The binder covers a surface near the C-terminus of a pentapeptide repeat-containing protein from an unclassified Nostoc. This surface combines short strands with loops and presents aromatic, aliphatic and charged side chains. The binder is a 117-residue nanobody (VHH), numbered sequentially along its chain rather than by an antibody scheme. All structures and binding outcomes here are computed predictions, not measurements.

Target sequence: MGQCKLIRANLSGANLTKACLDVVEFMDTDMSGAELRSASITQTWLGNTNMNGAKHVSNVDWTGTRVRGLVLEDGSVLNDDHDW

Starting nanobody: QVQLVESGGGLVQAGDSLRLSCAASGRTDSVYRMGWFRQAPGKERERVASILVRLDSPDYADSVKGRFTISRDNAKRTLYLQMNTLKPEDTAVYYCAALAYDGTEYWGQGTQVTVSS

Initially, the binder's CDR2 lies along target residues W62 to T65 and L70 to L78, CDR1 meets D80, and framework and CDR3 residues surround the target's terminal W84. Each trial makes a substitution in the binder and is compared with the baseline, the best design up to that point.

## Trial 1: L55I

L55I, in CDR2, is expected to give a weaker binder. The leucine rests against the target's hydrophobic W62, L70 and L72, whereas the isoleucine variant cannot be placed reliably. Both residues are nonpolar, so branching closer to the backbone probably spoils the fit.

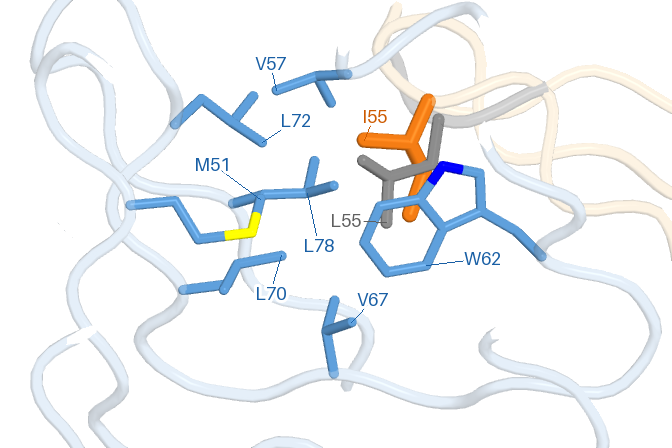
L55I near target W62, L70 and L72, with the old side chain gray, the new one orange and target residues blue. Throughout, dashed lines are the polar contacts of just the one model drawn; a bond that most other predictions lack is treated as absent in the text.

## Trial 2: D59N

The CDR2 substitution D59N is predicted to be tolerated, with no clear gain, and is not kept. Aspartate only grazes the target's R66, while asparagine lies against G64. Binder E105 gains a hydrogen bond to target H82, and binder L52 loses target L78. The charge at position 59 appears to matter little in this baseline.

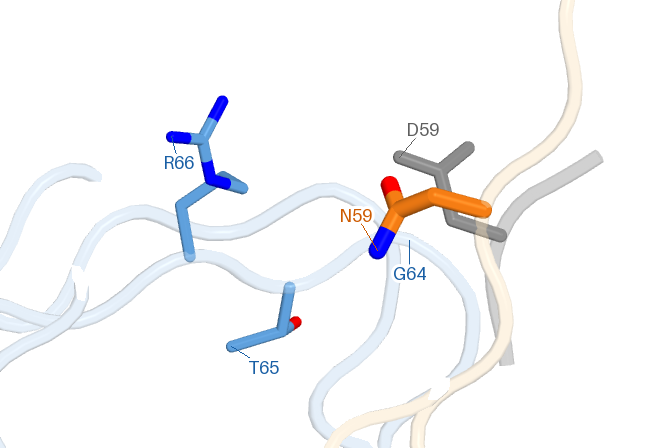
D59N beside target G64, T65 and R66.

## Trial 3: Y32V

In CDR1, Y32V is predicted to be advantageous and enters the baseline. Tyrosine lies against the target's L78 and D80, while valine just brushes L78 and N79. Binder Y101 now reaches L78, although binder R54 loses its hydrogen bond to target S76. The smaller side chain may let neighbouring loops settle more favorably.

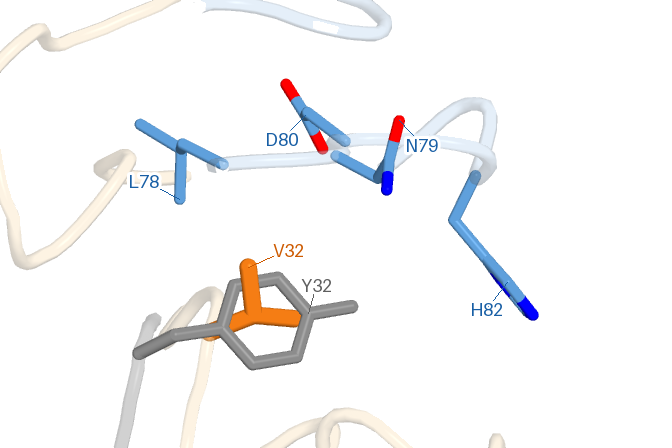
Y32V with target L78, N79 and D80.

## Trial 4: L55Y

With L55Y, the nanobody is expected to be a much weaker binder. Leucine now contacts the target's W62 and L78, and tyrosine leaves no dependable model of the complex. Together with L55I, this suggests a hydrophobic site that is selective for shape and accepts neither altered branching nor a large polar ring.

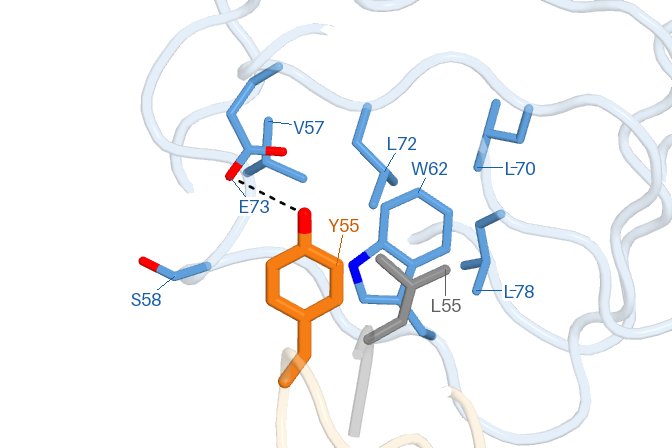
L55Y among target W62, L70, L72 and L78.

## Trial 5: P58I

P58I, in CDR2, is predicted to be damaging. Proline sits against the target's T63, and its backbone hydrogen-bonds to that of G64; isoleucine retains only a glancing contact with G64. Binder R47 and R54 gain hydrogen bonds, but binder S50 no longer leans on target W84. The proline ring plausibly holds the backbone in position for pairing.

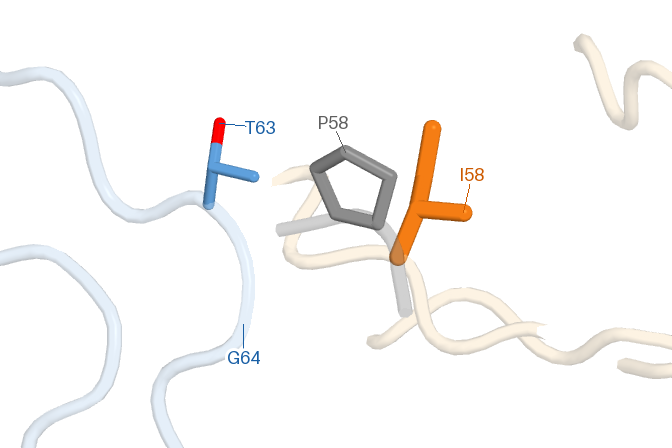
P58I next to target T63 and G64.

## Trial 6: R54A

A much weaker binder is expected from R54A. This CDR2 arginine lays its long side chain across the target's L72 and L78 and forms salt bridges with E73 and D74. Alanine can supply neither the reach nor the charge, which likely explains why no reliable binding arrangement emerges.

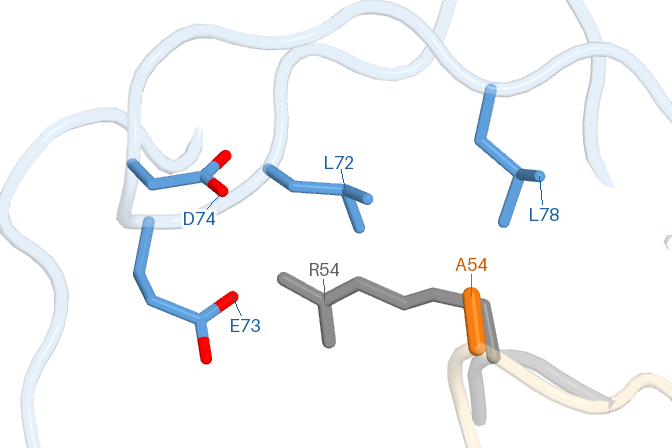
R54A with target L72, E73, D74 and L78.

## Trial 7: S57G

S57G, also in CDR2, is expected to yield a stronger binder and is carried forward. Serine contacts the target's W62 and hydrogen-bonds to the backbone of W62 and T65, whereas glycine only skims W62. These losses do not explain the gain. Glycine may relieve crowding or allow a more comfortable backbone conformation.

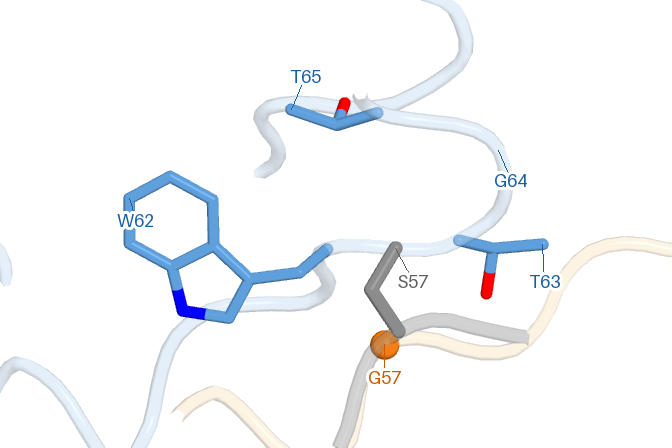
S57G alongside target W62 to T65.

## Trial 8: S50T

The prediction for S50T, in CDR2, is that it is damaging. Serine both touches the target's W84 and hydrogen-bonds to its backbone; threonine keeps only the packing. Binder R47 also loses W84, and binder D59 loses the salt bridge it now makes with target R66. The added methyl group seems to disturb a closely fitted site.

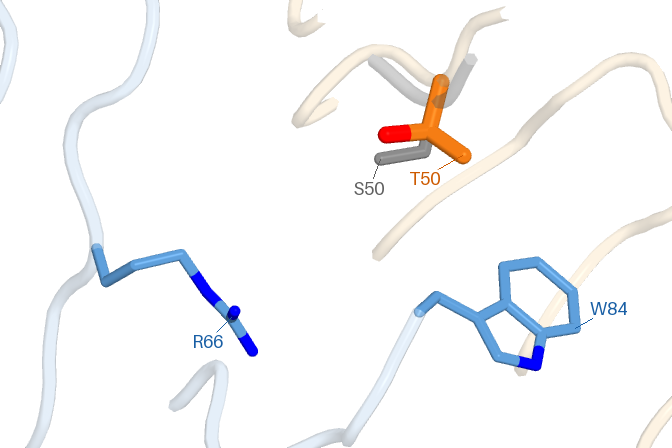
S50T near target R66 and W84.

## Trial 9: G57D

G57D is predicted to be severely damaging. Glycine makes only marginal contact with the target's W62, and with aspartate the binder's placement becomes uncertain. A charged side chain is probably hard to accommodate so near the target backbone, consistent with glycine also outperforming serine.

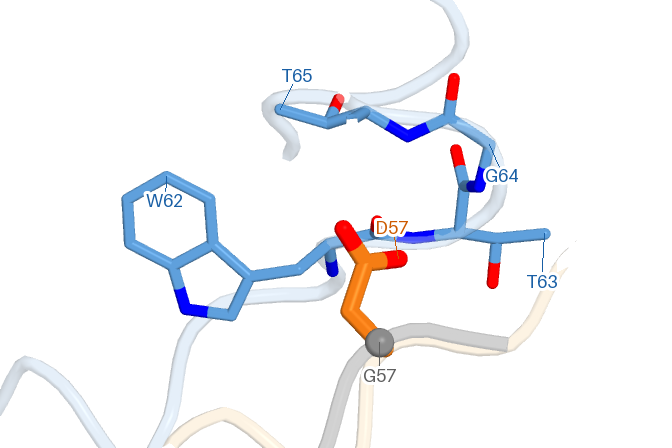
G57D laid onto the baseline's pose, beside target W62 to T65.

## Trial 10: D59E

Substitution D59E is expected to produce a much weaker binder. Both acids contact the target's G64 and form a salt bridge with R66. However, binder S50 loses its packing and hydrogen bond with target W84, while binder E105 gains a hydrogen bond to that residue. The longer side chain may preserve the charge pair at the cost of shifting the neighbouring interface.

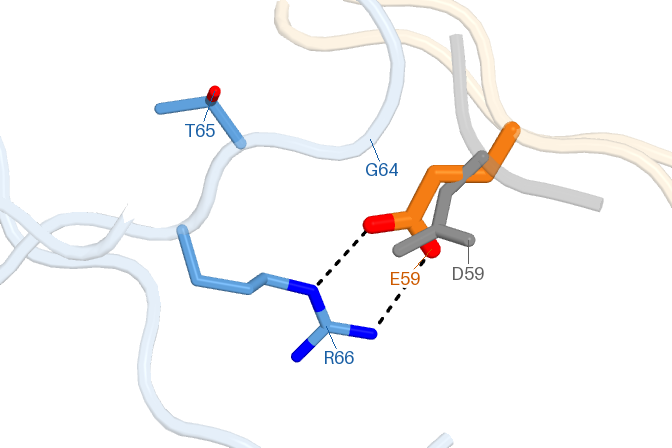
D59E with target G64, T65 and R66.

## Trial 11: R33D

Reversing a CDR1 charge with R33D is predicted to be highly damaging. Arginine forms a salt bridge with the target's D80 and rests on W84, despite lying near the positive R66. The aspartate variant has no well-defined bound position. Any relief of repulsion from R66 is presumably outweighed by lost packing and a negative charge facing D80.

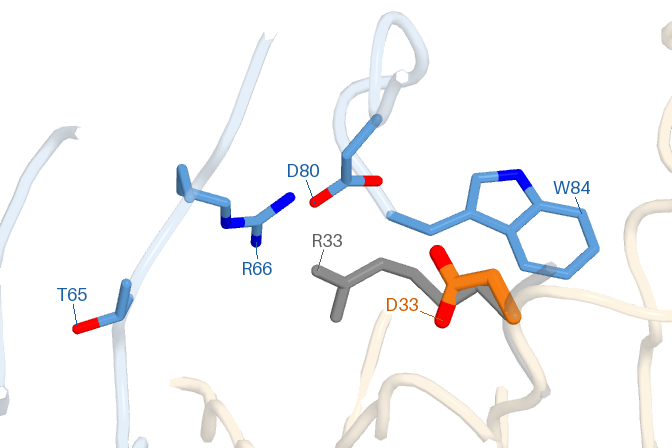
R33D laid onto the baseline's pose, near target R66, D80 and W84.

## Trial 12: L52Y

The CDR2 variant L52Y is expected to be a far weaker binder. Leucine contacts the target's L78 and D80. Tyrosine instead meets R66, V67 and D80, hydrogen-bonding to D80 and the V67 backbone. Other contacts appear too, but binder S50 again loses its hold on target W84. The ring may make its new interactions by displacing more valuable ones.

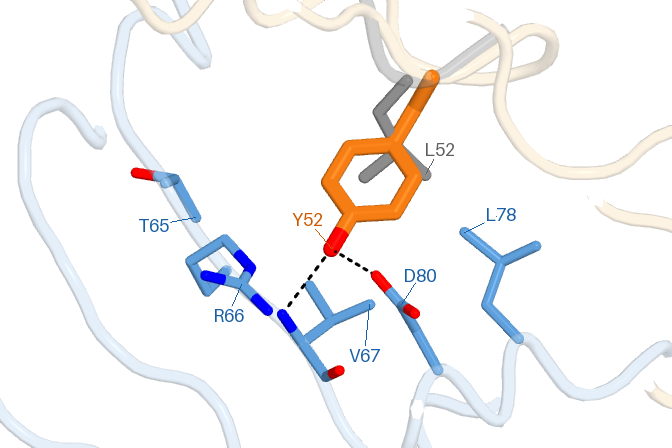
L52Y among target R66, V67, L78 and D80.

## Trial 13: A97M

In CDR3, A97M is predicted to be very damaging. Alanine lies directly against the target's W84, and no credible complex is obtained with methionine. The longer side chain probably intrudes on the space that the tryptophan occupies.

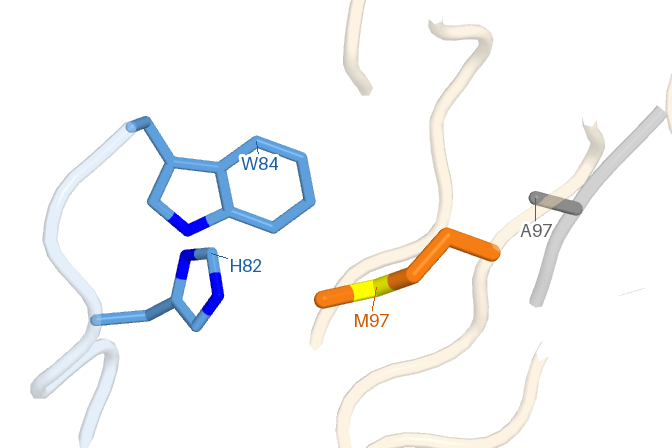
A97M beside target H82 and W84.

## Trial 14: L52I

L52I is expected to make a weaker binder. Isoleucine keeps leucine's contact with the target's D80 but not with L78, and binder R54 also loses L78. Branching next to the backbone may restrict how this side chain, and the loop around it, can settle.

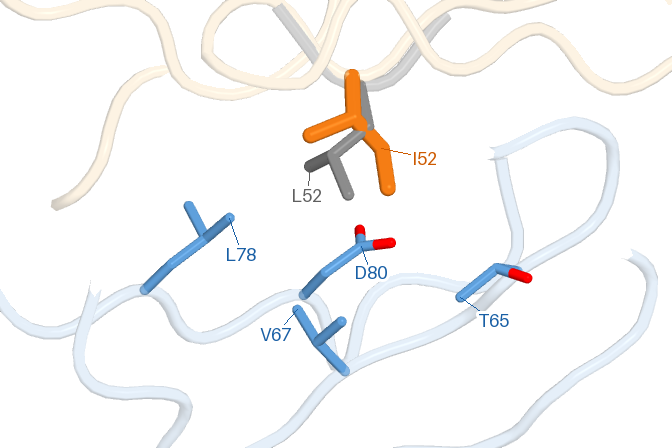
L52I with target V67, L78 and D80.

## Trial 15: L52M

L52M is predicted to be advantageous and joins the baseline. Like isoleucine, methionine keeps the target's D80 and gives up L78, so losing that contact is not itself decisive. Here binder V32 gains contact with D80, and binder R33 with target R66. A slender, flexible chain may permit a closer fit than leucine, isoleucine or tyrosine allows.

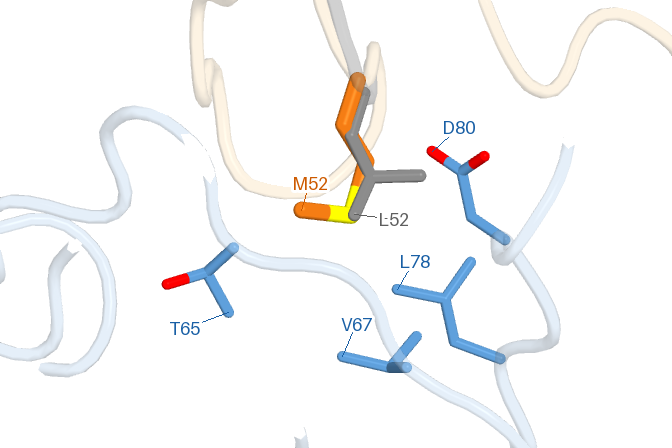
L52M near target V67, L78 and D80.

## Trial 16: P58T

A weaker binder is expected with P58T. Threonine preserves the backbone hydrogen bond to the target's G64 but lacks proline's packing against T63. Isoleucine also loses T63, suggesting that the ring's fit or rigidity contributes beyond the hydrogen bond alone.

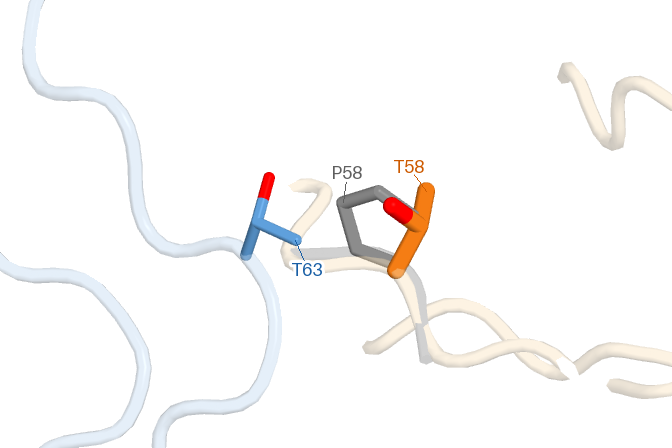
P58T next to target T63.

## Trial 17: L99T

The CDR3 substitution L99T is predicted to be strongly damaging. Leucine lies against the target's H82 and W84, while the threonine variant cannot be positioned with any certainty. A shorter, more polar side chain likely leaves these rings poorly covered.

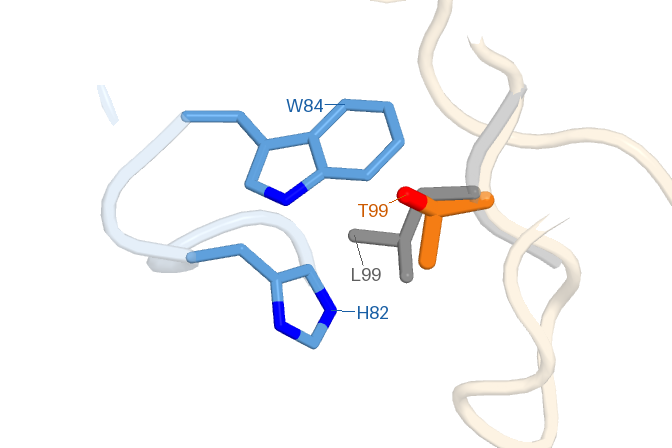
L99T laid onto the baseline's pose, beside target H82 and W84.

## Resulting design

The best design carries Y32V, S57G and L52M. It is expected to be a much stronger binder than the starting nanobody, and its interface is modelled with confidence.

Final nanobody: QVQLVESGGGLVQAGDSLRLSCAASGRTDSVVRMGWFRQAPGKERERVASIMVRLDGPDYADSVKGRFTISRDNAKRTLYLQMNTLKPEDTAVYYCAALAYDGTEYWGQGTQVTVSS

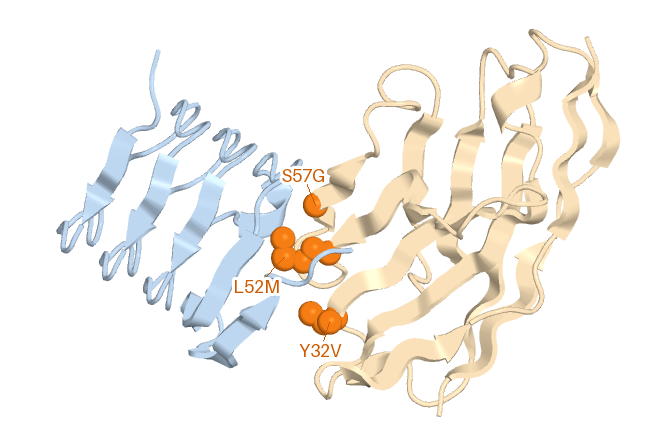
The final complex, with the target pale blue, the binder pale orange and side chains that differ from the start as orange spheres.

The predictions favor a close-fitting enclosure for the target's W84, formed by binder R33, F37, R47, S50, A97, L99 and E105. Within it, they favor a small residue at 97, hydrophobic leucine at 99 and serine at 50 hydrogen-bonded to the W84 backbone. They also favor binder arginines at 33 and 54, which combine packing with salt bridges to target D80 and to E73 and D74, respectively.

Elsewhere on the binder, the preferred residues are leucine at 55 against the hydrophobic patch around target W62, proline at 58 against T63 and G64, valine at 32 and flexible methionine at 52 beside D80, and glycine at 57. Position 59 suits a short side chain, with aspartate able to pair with target R66.

The predictions argue against tyrosine at binder positions 52 and 55, branching next to the backbone at 50, 52, 55, 58 and 99, acids at 33 and 57, truncation at 54, and longer side chains at 59 and 97. New contacts appear to be a poor trade when they disturb the fit around the target's W84.